Changing a minibinder against a Vibrio cholerae nuclear transport factor 2 family protein

Target sequence: MYDNLLYQKTKKYVEYFDRKDLDAIKSLLSESFKLIDPSVELVGKDKVLSYINEIFESVDKFGFKAVNVFVFHRVSVIEFKLTLGDTEIVGADIIDWDHQNKMKEMRAYLYQTAVYE

Starting binder: RRREEQRRERRELRKALARALQSTDDEEEAERIMALLRQLARDTDDEALRAATRFIIFIANQVIGERRRRRRRRQ

Here is the predicted structure of the unmutated complex.
């Protein structure tokens, strides 16, 4: 792993999301941040933060762990495990960073679901 | 009734339905709960709540699919 700014900020995003720290997440987002995931497309930092908060409040257990983090140029890729209650979801986040080192866009892909007994 | 109280009540109802959906292993019950959640999503003017509700429904459909695959593997 090499030590660069966007790699460190990507690792911080993972930490902030895992602990549900909305203010810390907000500090990483551009004003026009765009989120695309399988169920929604949202434009605007505050709208995306409200969406994330509603998800946090809808589950008993939450977790977000990186399996791998890759950064090249101004793009981050996180291979992750997301915990929502008794469900674990595996997926990938693609993050485009702007020239002010804020997140401009995230495209989230979910490709595997496991249910714990 | 105040609008803030109504928003809190809708959030609490959504949370209860989302938790019920996560704990059921009955596909017919899951479909009924998802229908209620879809109705809540259509009836709200809160875009963030609507988006979060759609996400919860999406995850539930993924869980149902995984349970079906597990049953087929056991045949």

Nothing here is measured in a lab: every structure is computed, and every outcome is a model's prediction.

1. What does A52Y, in the binder's third helix, do to the starting design? Predicted binding is weaker, and the start remains the current lead. Ala52 rests against the target's Tyr51 and Glu54, whereas the tyrosine variant has no reliable placement on the target. The space probably cannot hold a large ring.

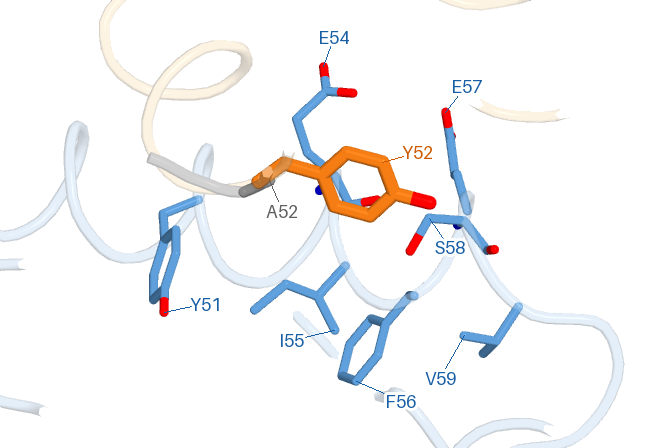
A52Y laid onto the earlier pose near the target's Tyr51, Glu54 and Ile55, with the old side chain gray, the new one orange and target residues blue. Each close-up shows one of several predicted models, with close polar atoms joined by dashes; the text follows the consensus of the predictions, so the two can differ.

2. How does L49A+F55L, also in the third helix, compare? Predicted binding is about the same, so neither change is kept. Ala49 meets the target's Glu54 as leucine does. The binder's Phe55 lies against the target's Tyr51, Ile55, Leu84 and Leu110, but the smaller leucine reaches only Ile55. The pair could conceal opposing effects.

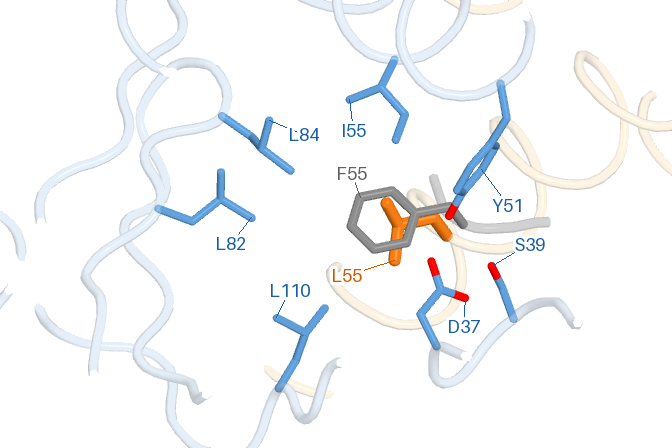
F55L with the target's Tyr51, Ile55, Leu84 and Leu110.

3. What follows from Q22V+F58L, in the first and third helices? The current lead stays, with predicted binding essentially unchanged. Binder position 22 only grazes the target with either residue. Replacing Phe58 with leucine keeps contact with the target's Pro38 but gives up Leu110, while the binder's Ile59 gains the target's Leu84.

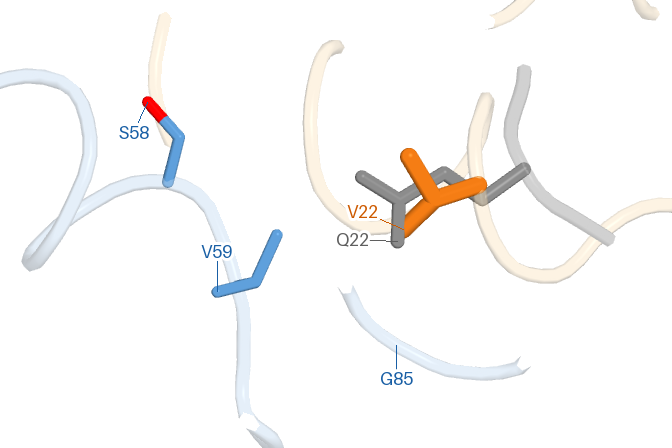
Q22V beside the target's Ser58, Val59 and Gly85.

4. What happens with R14E in the first helix? Predicted binding is far weaker, and the change is dropped. Arg14 forms a salt bridge with the target's Glu54, and the glutamate variant cannot be placed with confidence. Reversing the charge likely turns attraction into repulsion.

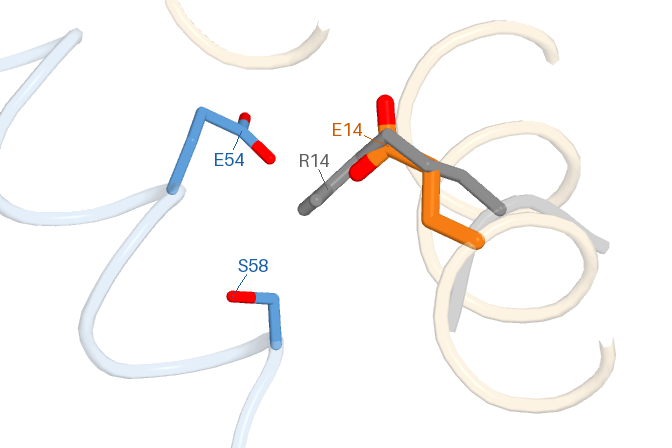
R14E laid onto the earlier pose, with the target's Glu54 and Ser58.

5. How does E66Q, late in the third helix, fare? It makes no real difference to predicted binding and is not retained. Glu66 merely brushes the target's Thr113, while glutamine hydrogen-bonds to that residue's backbone. A bond at the rim may add little because water competes for it.

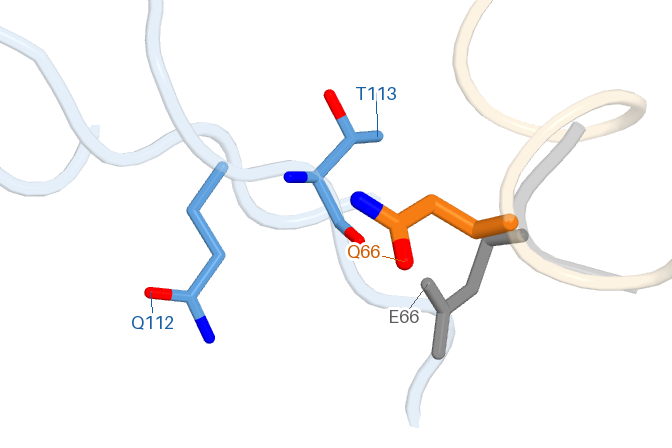
E66Q near the target's Gln112 and Thr113.

6. What does L49A do alone? Predicted binding is stronger, making this variant the current lead. Alanine still touches the target's Glu54, but the first helix's contacts shift: the binder's Arg11 gains the target's Glu57, Arg14 gains Ser58, and Lys15 trades Glu57 for Ser58. Less bulk may let that helix settle better. The result also suggests that F55L cancels this benefit in variant 2.

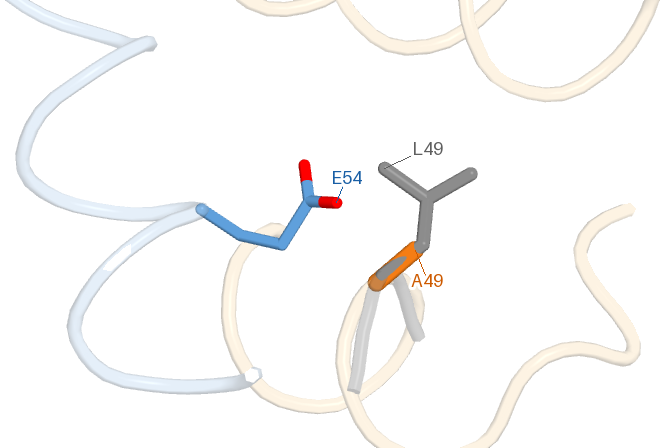
L49A beside the target's Glu54.

7. What about E47K+E66D+R73F, all in the third helix? This variant is predicted to bind far more weakly and is discarded. The binder's Glu47 touches the target's Leu42 and forms a salt bridge with its Lys47; lysine does neither. Asp66 picks up the target's Gln112, and position 73 has no lasting contact either way. Putting a positive charge near the target's lysine is a plausible cause, though it is not tested alone.

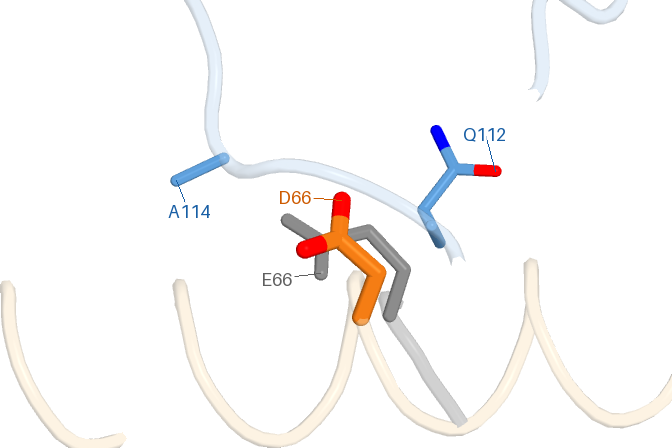
E66D near the target's Gln112 and Ala114.

8. How does R14E+E47D+A51S, spanning the first and third helices, turn out? Much weaker binding is predicted, so the current lead holds. No dependable pose emerges. In the lead, Arg14 engages the target's Glu54 and Ser58, Glu47 pairs with the target's Lys47, and Ala51 sits against its Val40 and Tyr51. Given variant 4, R14E could explain the loss without the other changes.

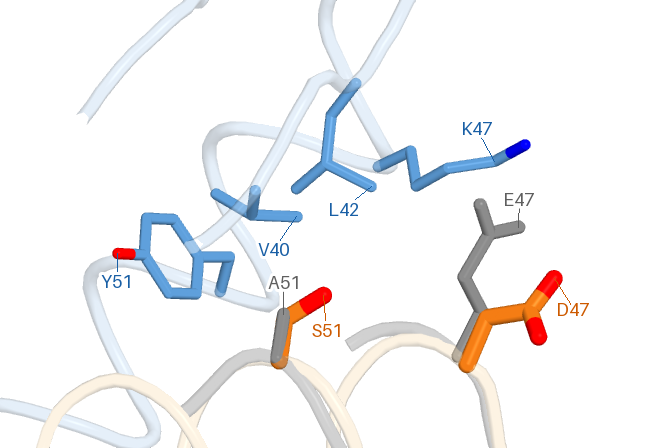
A51S and E47D laid onto the earlier pose, with the target's Val40, Leu42, Lys47 and Tyr51.

9. What comes of A18F+A48G, in the first and third helices? Predicted binding is far stronger, and both changes enter the current lead. Ala18 hardly reaches the target's Ser58, whereas phenylalanine lies against its Val59 and Leu84. Ala48 presses on the target's Ser50 and Tyr51, which glycine only skims. Burying more hydrophobic surface is an appealing explanation, but the two contributions cannot be separated.

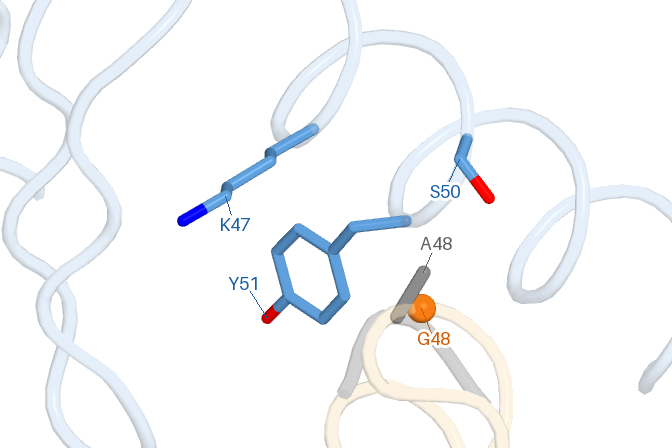
A48G beside the target's Lys47, Ser50 and Tyr51.

10. How does K15S+G48L+I56Q, in the same two helices, compare? It is set aside, with far weaker predicted binding and no trustworthy pose. In the lead, Lys15 runs along the target's Ser58 and Val59 to a salt bridge with Asp60, Gly48 lightly touches its Ser50, Tyr51 and Glu54, and Ile56 leans on its Ser58. A lost charge pair, crowding at position 48 or added polarity at 56 could each contribute.

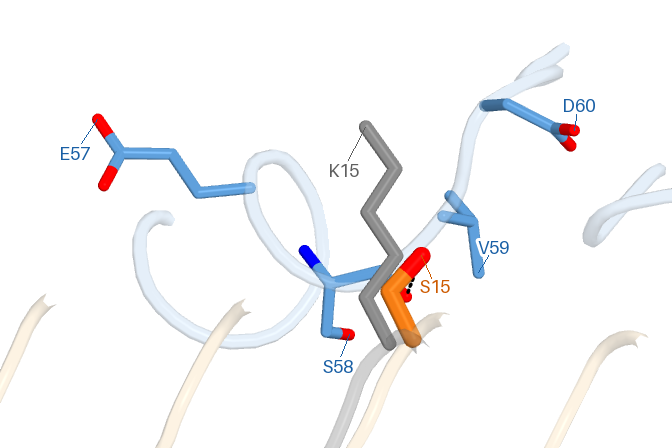
K15S near the target's Glu57, Ser58, Val59 and Asp60.

11. What is the effect of Q22T+I59M+Q62Y, again across both helices? Predicted binding becomes far weaker, and none is kept. The binder's Gln22 now hydrogen-bonds to the target's Thr87 and Leu84 backbone, but the shorter threonine scarcely reaches Thr87. Met59 preserves isoleucine's contacts with the target's Leu84 and Ile89, and Tyr62 goes beyond glutamine to lie against its Thr87, Ile89 and Gln112. The lost hydrogen bonds may matter, or the larger ring may fit poorly.

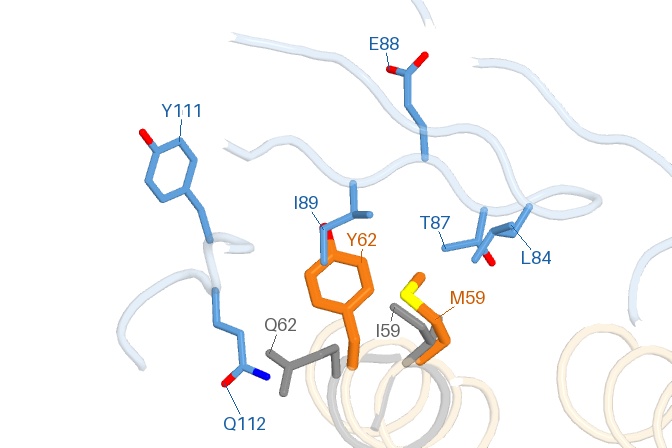
Q62Y and I59M with the target's Leu84, Thr87, Ile89 and Gln112.

12. What does E47D do by itself in the third helix? Predicted binding holds level, and the current lead stands. Aspartate loses glutamate's packing against the target's Leu42 and Lys47 but retains the salt bridge, so side-chain length appears unimportant here.

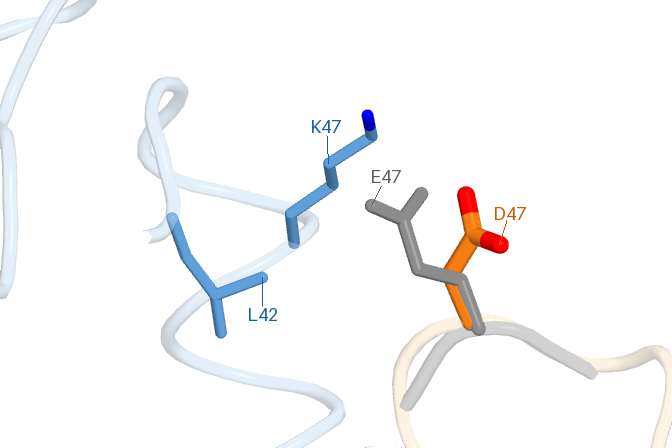
E47D with the target's Leu42 and Lys47.

13. How does F55D, midway along the third helix, fare? The model predicts far weaker binding, and the change is rejected. Phenylalanine covers the target's Tyr51, Ile55, Leu84 and Leu110. Aspartate makes no lasting contact, and the binder adopts a different pose. A small charged group is presumably a poor match for this hydrophobic patch.

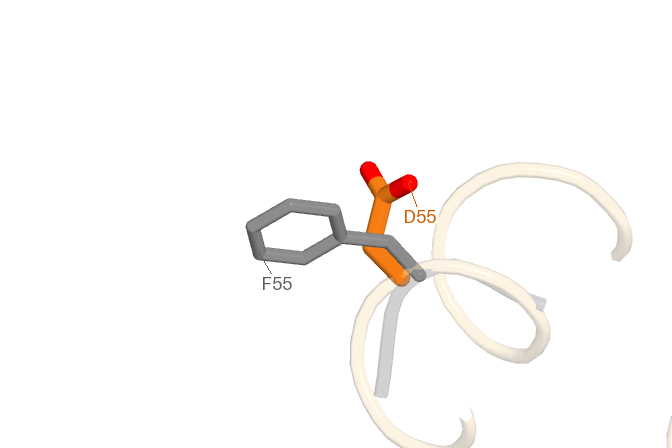
F55D with the old binder laid onto the new pose and no target residue close enough to draw.

14. What happens with R7Q+R11E in the first helix? Predicted binding is weaker, so the current lead remains. Gln7 hydrogen-bonds to the target's Glu54, which Arg7 only grazes. However, Arg11's salt bridge with Glu54 gives way to a glutamate close to the target's Glu54 and Glu57. Repulsion among these acids probably outweighs the new bond.

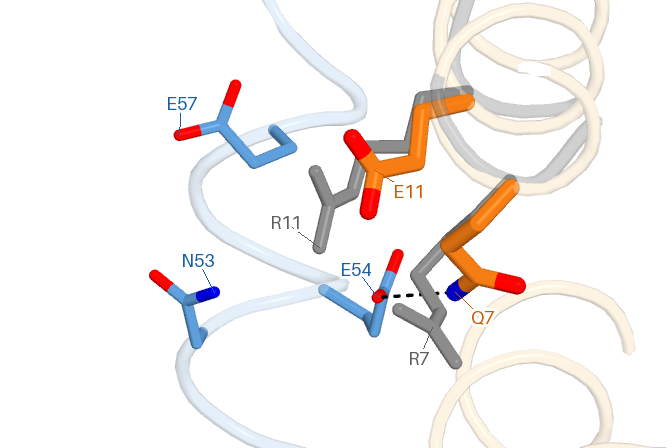
R11E and R7Q near the target's Asn53, Glu54 and Glu57.

15. What does R7L+A51N+F58Y, in the first and third helices, bring? Stronger binding is predicted, and all three changes join the current lead. Leu7, like arginine, hardly touches the target's Glu54, and Asn51 keeps alanine's contacts with its Val40 and Tyr51. Tyr58 meets the target's Pro38 and Leu110, whereas this lead's predecessor reaches only Pro38 with phenylalanine. The binder's Glu47 also loses its salt bridge. The extra packing may help, but the contacts do not clearly explain the gain.

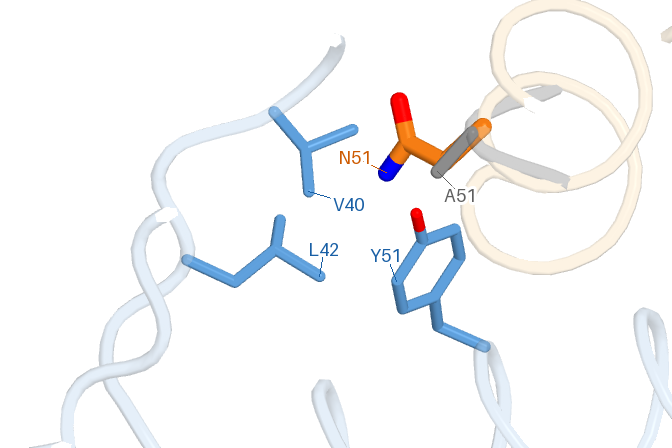
A51N with the target's Val40, Leu42 and Tyr51.

16. How does E47Q, early in the third helix, compare? Predicted binding barely moves, and glutamate stays. Both side chains only brush the target's Leu42 and Lys47. With the salt bridge already gone, removing the charge seems to cost little.

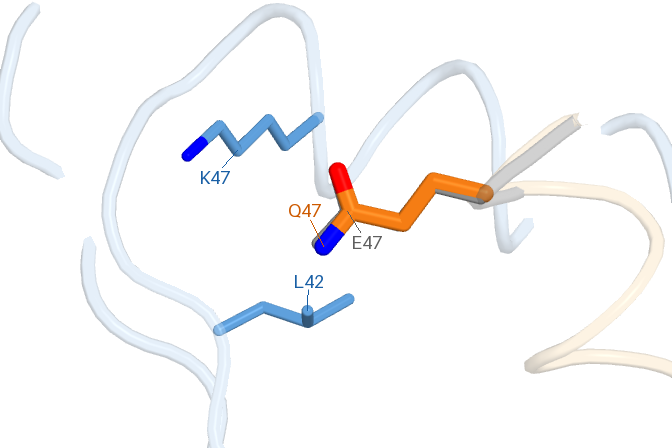
E47Q beside the target's Leu42 and Lys47.

17. What follows from L21V+I59V, in the first and third helices? Neither is adopted, as predicted binding is much the same. Binder position 21 has no persistent target contact with either residue. Valine at 59 still meets the target's Leu84 and Ile89, so a slightly smaller hydrophobic side chain appears sufficient.

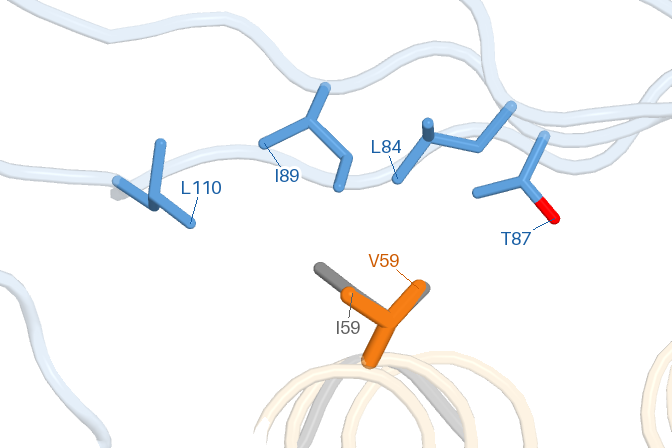
I59V with the target's Leu84, Thr87, Ile89 and Leu110.

18. What about Q6R+E66I, toward opposite ends of the binder? There is no clear shift in predicted binding, and the current lead is retained. Position 6 stays clear of the target. Ile66 lies along the target's Thr113, Ala114 and Val115, where glutamate only grazes Thr113, but the binder's Val63 loses the target's Thr87. These effects may offset each other.

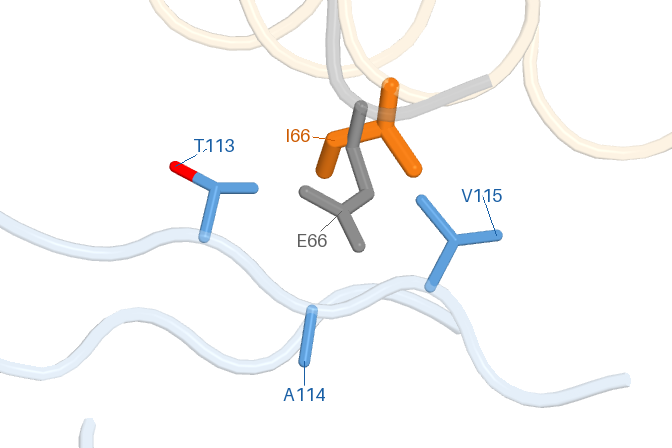
E66I along the target's Thr113, Ala114 and Val115.

19. How does Q22E+E66I, in the first and third helices, turn out? Predicted binding is again similar, so neither change is carried forward. Glu22 keeps glutamine's hydrogen bond to the target's Thr87 and swaps the Leu84 backbone bond for backbone bonds to Asp86 and Thr87, at the price of a negative charge near Asp86. Ile66 makes no lasting contact here, suggesting that its packing in variant 18 is not dependable.

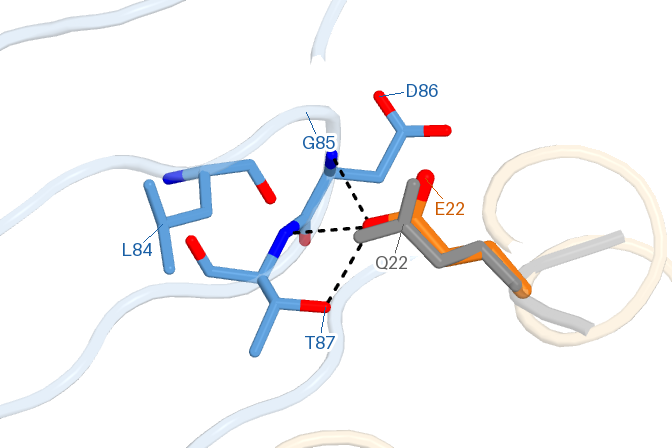
Q22E with the target's Leu84, Gly85, Asp86 and Thr87.

The best design overall is variant 15, carrying R7L+A18F+A48G+L49A+A51N+F58Y. It is predicted to bind far more strongly than the start, with a confidently modelled interface.

Final binder: RRREEQLRERRELRKALFRALQSTDDEEEAERIMALLRQLARDTDDEGARNATRFIIYIANQVIGERRRRRRRRQ

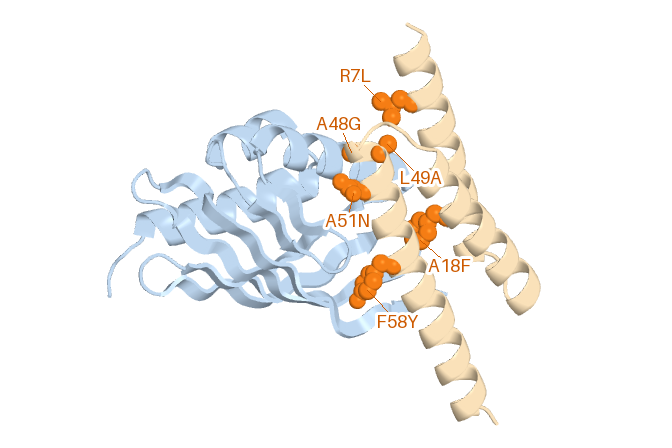
The final complex, with the target pale blue, the binder pale orange and side chains that differ from the start as orange spheres.

The predictions favor a hydrophobic center flanked by complementary charges. The binder's Phe55 covers the target's Tyr51, Ile55, Leu84 and Leu110. Around it, the best design places Phe18 on the target's Val59 and Leu84, Tyr58 on its Pro38 and Leu110, and a branched hydrophobic residue at 59 on its Leu84 and Ile89. On the first helix, the favored residues are positive Arg11 and Arg14 facing the target's Glu54, with Lys15 and Arg19 facing its Asp60, plus a long polar side chain at 22 reaching its Thr87.

Small residues are favored at binder positions 49 and 52, and probably 48. The predictions argue against acids at 14 and 55 and a large ring at 52, and less directly against an acid at 11 or lysine at 47. Extra contacts at rim position 66 bring no clear predicted gain.